Q: What surface of the target does the binder cover?

A: The target is the flagellar protein FliT from Oceanidesulfovibrio, and the binder, a nanobody, covers a helical surface that mixes hydrophobic, polar and charged side chains. All structures and outcomes here are computed predictions, untested by experiment.

Q: These are the starting sequences, each numbered sequentially rather than by an antibody scheme.

Target: MPSADPETLLNHALDVADRELAFLMEGQVDEAAALAEDRAQLIEGAWKAGTLQELKPLREKLVQLQSMQGRLTEEARKLHAQVRDELARSRQESRRHAGYGNSLKTTPSFTRFLSKRG

Binder: QVQLVESGGGSVQAGGSLRLSCVASGDTSSILLLGWFRQAPGKEREGVAALFAETGSTYYADSVKGRFTVSLDNAKNTVYLQMNSLKPEDTALYYCAALLAEPDPDSPDENWDYWGQGTQVTVSA

Here is the predicted structure of the unmutated complex.
Amino acid sequence: MPSADPETLLNHALDVADRELAFLMEGQVDEAAALAEDRAQLIEGAWKAGTLQELKPLREKLVQLQSMQGRLTEEARKLHAQVRDELARSRQESRRHAGYGNSLKTTPSFTRFLSKRG
Amino acid sequence: QVQLVESGGGSVQAGGSLRLSCVASGDTSSILLLGWFRQAPGKEREGVAALFAETGSTYYADSVKGRFTVSLDNAKNTVYLQMNSLKPEDTALYYCAALLAEPDPDSPDENWDYWGQGTQVTVSA
Repeated sequence: MPSADPETLLNHALDVADRELAFLMEGQVDEAAALAEDRAQLIEGAWKAGTLQELKPLREKLVQLQSMQGRLTEEARKLHAQVRDELARSRQESRRHAGYGNSLKTTPSFTRFLSKRG
Repeated sequence: QVQLVESGGGSVQAGGSLRLSCVASGDTSSILLLGWFRQAPGKEREGVAALFAETGSTYYADSVKGRFTVSLDNAKNTVYLQMNSLKPEDTALYYCAALLAEPDPDSPDENWDYWGQGTQVTVSA
């Protein structure tokens, strides 16, 4: 039923957070973002059930949610850093191609004109 | 133990704004959630907003979403409730509350571990 109690909604949010983390660790950003939205809706739904009045029984789940938020943020930060490093390497490769005058007929890396997303 | 002291309440006309403050003191490093509640005469106390102290994640009741903003200044151990576009229905005694990450055997046996004394908000038509 859609009127699940707050504990059920928070348990579901924790399950979603676990799957979200797995996608982030695999670099699957779009899938993780979709799950993050689902998680947010589950938590918001728990508040709509009037839960703020009775959070003491949910203490352990709320601690788990806060801990998982930190892990999700850290994994997202790692992915952001990987993207920055790839962009920096792509810029260096573009400068090398321009400086040598002998470009590969096709290059698997970015060129100085444009990068393509795979 | 944790002590919570609210301030910033008052009277405004509908459409106005107020900013409530709640200063936390004592063993504040163990706070998991800070929340704002309100109670109008003859009604049940209701949750208004909550904030995870460590992450800053926020949650709001539907009746205030988009109009109220909760925030935390860690340097001052102060949680704020910015209330915009106030309506007469927002008239209530507002108080903040704290939920600790670990049970505190000295805390009152209530829904949240610690509560402030409250600050009155009155919104006239």

The baseline is the best design so far. With Y59N in its CDR2, would the binder hold the target more firmly?

A: No, less firmly, the predictions say. Y59 packs against the target's I43 and W47. Asparagine hydrogen-bonds to W47's backbone and touches W47 and L52, but leaves I43, and contacts with the target's Q66 and K48 weaken. A short polar side chain probably suits this hydrophobic patch poorly.

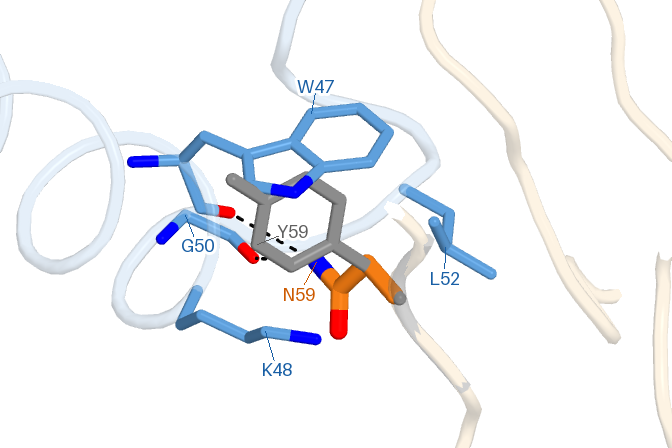
Y59N near target W47, K48, G50 and L52, with the old binder laid onto the new pose (old side chain gray, new orange, target residues blue). Throughout, dashed lines are the polar contacts of just the one model drawn; only those that persist from model to model count as bonds in the text.

Q: What does P103Q, in CDR3, do to binding?

A: It leaves predicted binding about unchanged, so the baseline stays. Proline rests against the target's R59, while glutamine only grazes K56 and R59. That packing seems to contribute little.

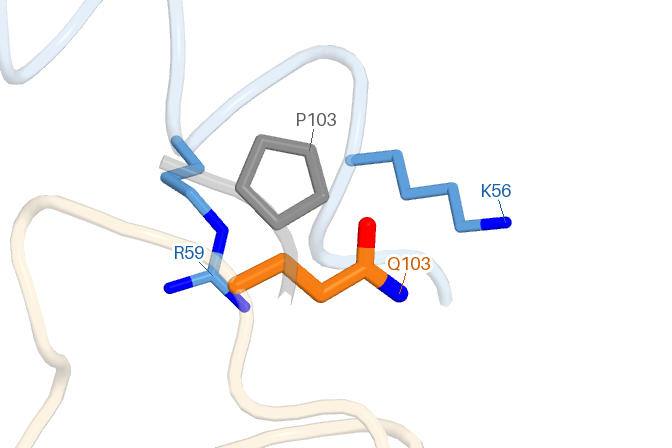
P103Q beside target K56 and R59.

Q: Would the mutant with L32F and Y59E bind better or worse than the baseline?

A: Worse, as modelled. In CDR1, phenylalanine keeps leucine's contacts with the target's L62, V63 and Q66. Glutamate hydrogen-bonds to W47 and touches the target's F113, but gives up I43, and the pose shifts. This echoes Y59N, though either mutation could be responsible.

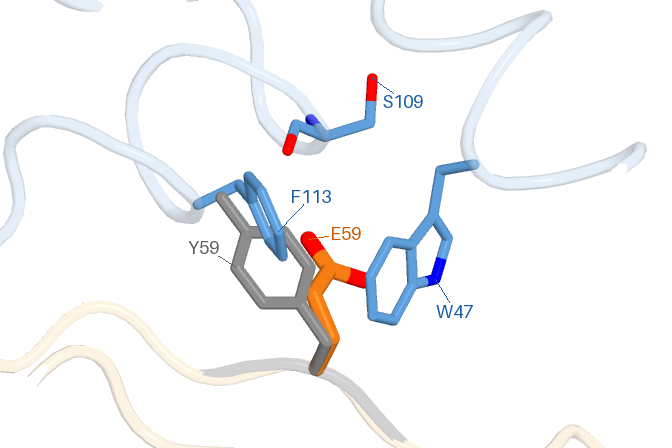
Y59E near target W47, S109 and F113, with the old binder laid onto the new pose.

Q: Would L99P with W112D give a firmer hold?

A: No, a far weaker one is predicted, with no reliable placement of the binder. In CDR3, W112 packs against the target's L52 and L55 and hydrogen-bonds to L52's backbone, while L99 only brushes the surface. Proline may distort the loop, or aspartate may put a charge beside those leucines.

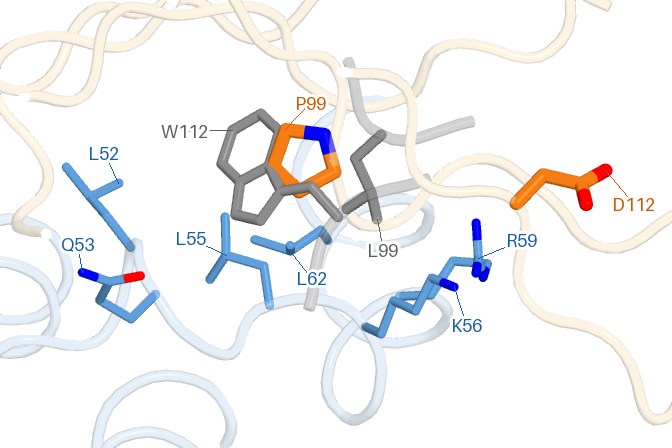
W112D and L99P, laid onto the earlier pose, near target L52, Q53, L55, K56, R59 and L62.

Q: How do E54K and E110Y affect binding?

A: They enhance predicted binding, and this mutant becomes the baseline. In CDR2, lysine keeps the packing and backbone hydrogen bond with the target's Q66, though glutamate's other hydrogen bond goes. The binder's T55 now reaches Q66, while its N111 leaves Q53. Position 110, in CDR3, hardly meets the target either way. The contacts don't clearly explain the gain.

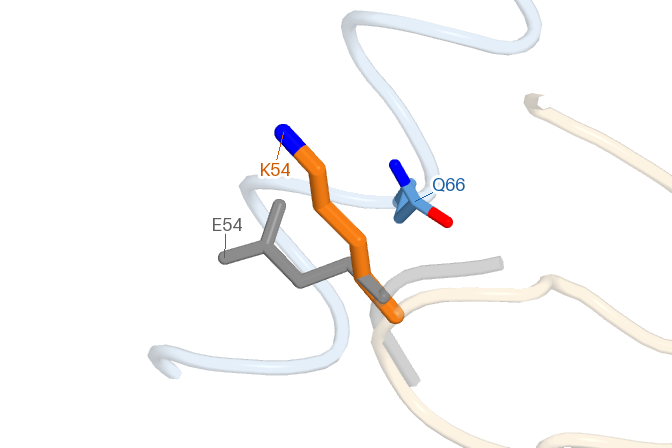
E54K beside target Q66.

Q: Does L33N with P103L bind better or worse?

A: Far worse by prediction, and the binder's position becomes uncertain. L33 in CDR1 packs against the target's L62, and P103 against R59. Since glutamine is tolerated at 103, suspicion falls on the polar asparagine beside L62, but leucine at 103 isn't cleared.

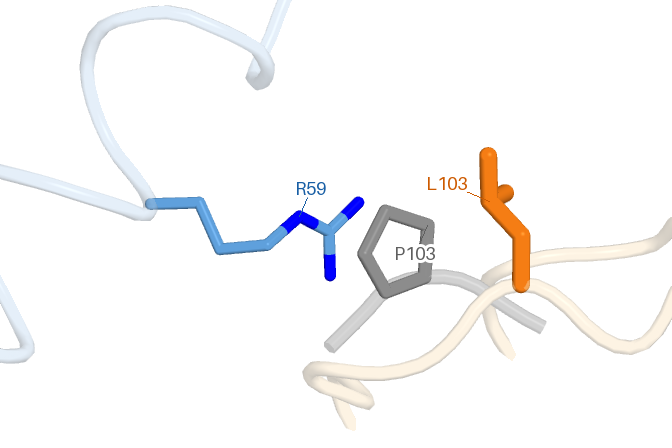
P103L, laid onto the earlier pose, beside target R59.

Q: With Y59L and W112Q, would the binder hold on more firmly?

A: Yes, more firmly in the model, and both mutations carry forward. In this baseline, Y59 packs against the target's I43, E44 and W47 and hydrogen-bonds to Q69. Leucine keeps the packing without that bond. W112, here lying against W47, becomes a glutamine that only skims K56. The pose shifts, bringing the binder's F52 onto I43 and breaking the salt bridge from its D113 to R59. Smaller side chains may let CDR2 seat better, though neither mutation can be credited alone.

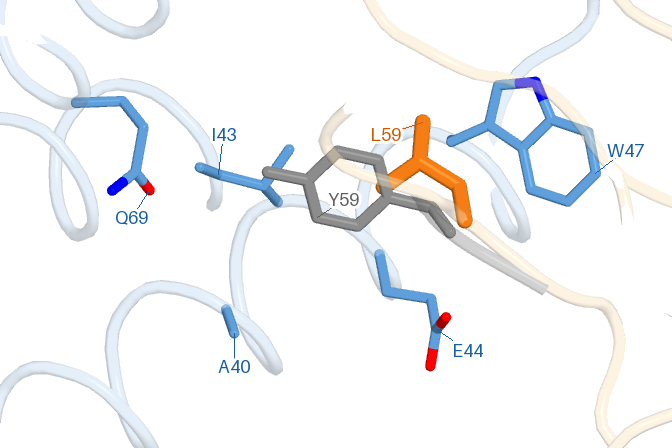
Y59L among target A40, I43, E44, W47 and Q69.

Q: What do A50I and A97T do to binding?

A: They severely impair predicted binding, leaving no trustworthy pose. A50 in CDR2 sits against the target's W47, and A97 in CDR3 lies at the edge of L52. Both replacements are larger and branched, so crowding is plausible at either site.

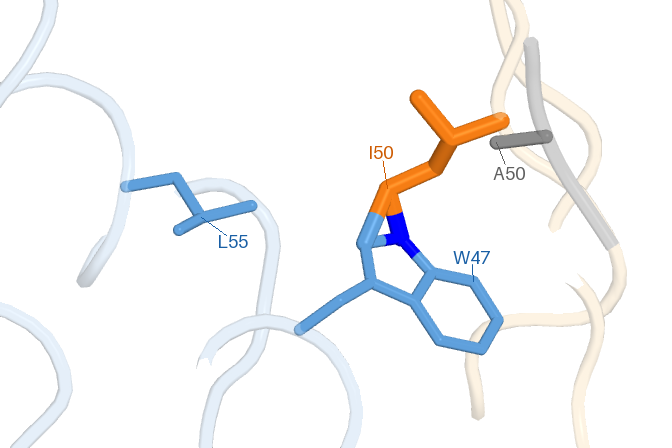
A50I near target W47 and L55.

Q: Would L59Y with N111D be better or worse than the baseline?

A: Far worse, according to the predictions. Aspartate keeps asparagine's backbone hydrogen bond to the target's K56. Tyrosine regains its bond to Q69 and touches A40, I43 and E44, but leaves W47. The binder also loses F52's contact with I43 and D62's salt bridge to K48. Tyrosine's bulk may unseat CDR2, although the new charge at 111 could contribute.

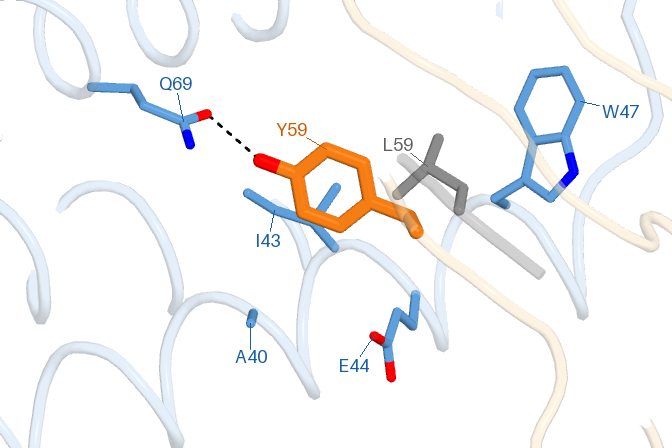
L59Y among target A40, I43, E44, W47 and Q69.

Q: Would K54Y and L59M tighten the hold?

A: No, the computed hold is much looser, with no dependable pose. K54 lies against the target's Q66, and L59 against I43, E44 and W47. A ring at 54 may fit badly, or flexible methionine may fill leucine's place poorly; the pair can't be separated.

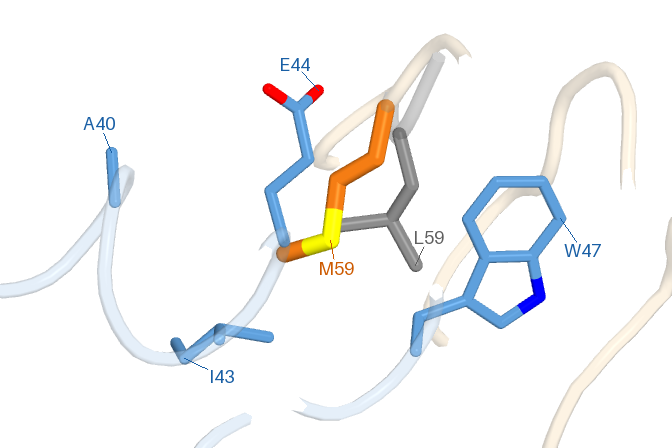
L59M, laid onto the earlier pose, near target A40, I43, E44 and W47.

Q: What is the effect of F52I with L100I?

A: Predicted binding is badly impaired, and no convincing complex emerges. F52 in CDR2 spans the target's I43, L62 and Q66, a reach isoleucine may lack. L100 in CDR3 hydrogen-bonds to R59 through its backbone, which branching close to the main chain could disturb.

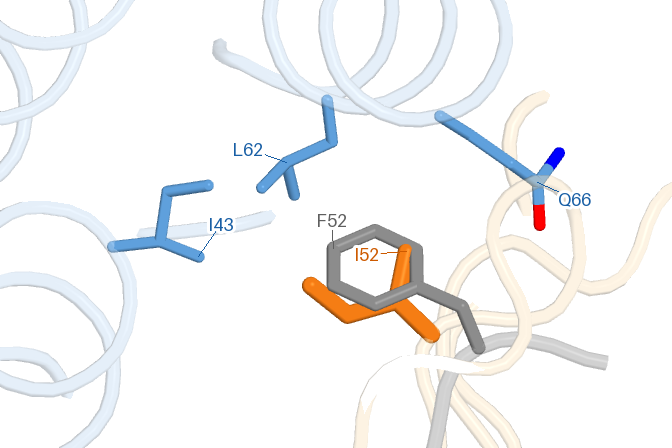
F52I, laid onto the earlier pose, near target I43, L62 and Q66.

Q: Does S57D bind better or worse?

A: Better, as computed, making it the new baseline. This CDR2 serine scarcely reaches the target's Q69, whereas aspartate packs against it and forms a hydrogen bond. The binder's T55 also gains a hydrogen bond to Q69, and F52 gains contact with it. The carboxylate probably makes a good partner for the glutamine's amide and helps settle the loop.

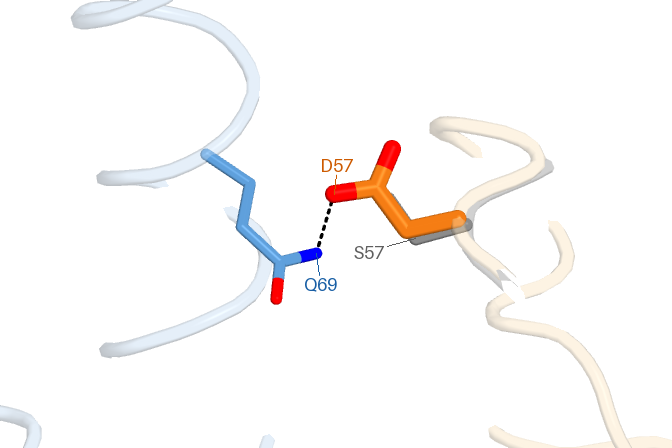
S57D beside target Q69.

Q: Would L32Y make the binder hold more firmly?

A: No, far less firmly in the predictions, which find no secure pose. L32 nestles against the target's L62, V63 and Q66. Phenylalanine keeps those contacts in the earlier mutant, so tyrosine's hydroxyl, on top of the larger ring, may be more than this site accepts.

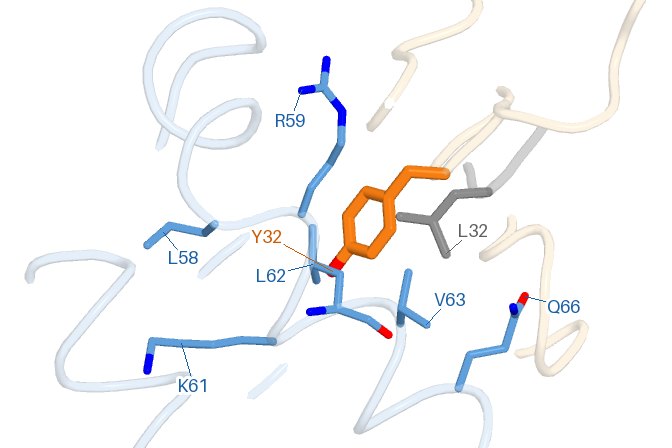
L32Y, laid onto the earlier pose, near target L58, R59, K61, L62, V63 and Q66.

Q: What does L32Y do together with L100F?

A: The pair sharply impairs modelled binding, again without a credible pose. It replaces both the leucine against the target's L62, V63 and Q66 and the one whose backbone bonds to R59. L32Y alone causes such a drop, so little can be learned about L100F.

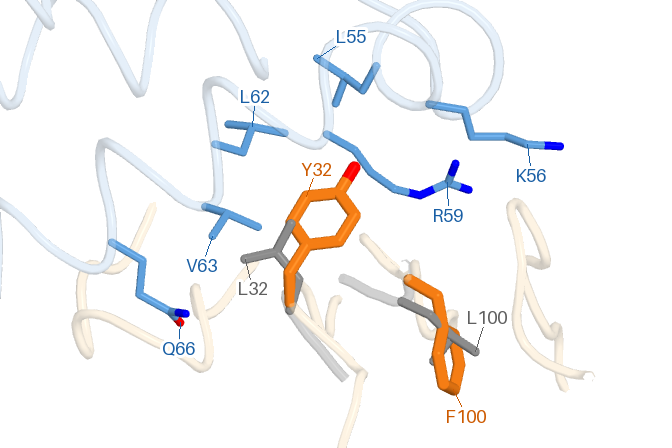
L32Y and L100F, laid onto the earlier pose, near target L55, K56, R59, L62, V63 and Q66.

Q: Would L99Y with P103Q bind better or worse?

A: Far worse is the expectation, and the binding mode is unresolved. L99 now packs against the target's L52 and K56, and P103 against R59. P103Q alone makes little difference in the starting design, which points to crowding by tyrosine, though the baseline has since changed.

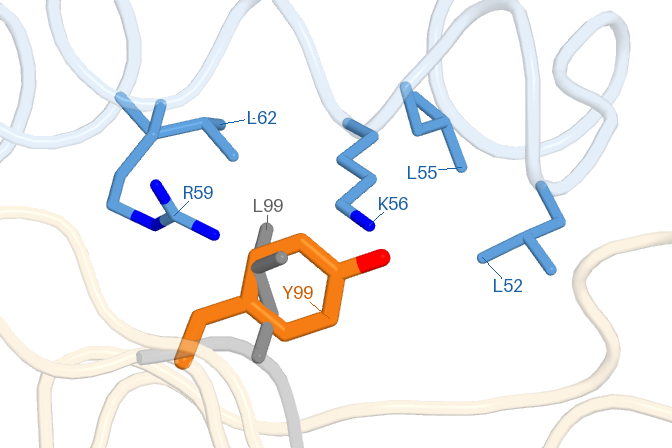
L99Y near target L52, L55, K56, R59 and L62.

Q: Which design is best overall?

A: The one carrying E54K, S57D, Y59L, E110Y and W112Q. It is predicted to bind far better than the start, with a confidently modelled interface.

Final binder: QVQLVESGGGSVQAGGSLRLSCVASGDTSSILLLGWFRQAPGKEREGVAALFAKTGDTLYADSVKGRFTVSLDNAKNTVYLQMNSLKPEDTALYYCAALLAEPDPDSPDYNQDYWGQGTQVTVSA

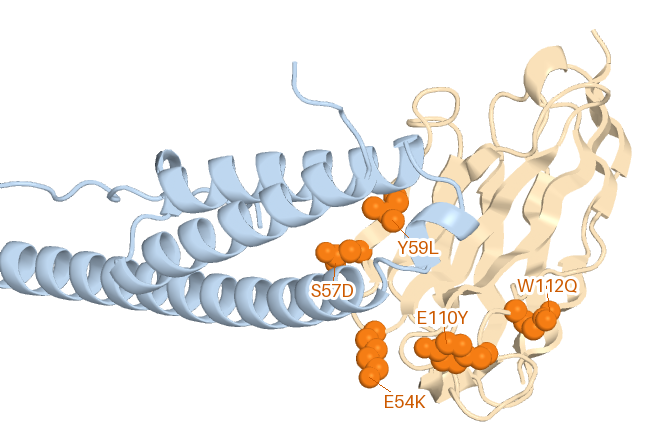
The final complex, with the target pale blue, the binder pale orange and side chains that differ from the start as orange spheres.

Q: What does this target want from a binder?

A: The predictions favor closely fitting hydrophobic side chains: L59, A50 and F52 over the target's I43 and W47, L32 against L62 and V63, and L99 and W115 against L52. Around these they favor polar partners, notably D57 and T55 for Q69. The backbones of K54, L100 and N111 bond to the target's Q66, R59 and K56, while D62, K65 and D113 form salt bridges with its K48, E44 and K56. Tryptophan at 112 appears dispensable, at least alongside L59.

The clearest things to avoid are tyrosine at 32 and asparagine at 59. Added bulk at 50 or 99, a polar residue at 33 and loss of the ring at 52 also look risky, though that evidence comes only from paired mutations.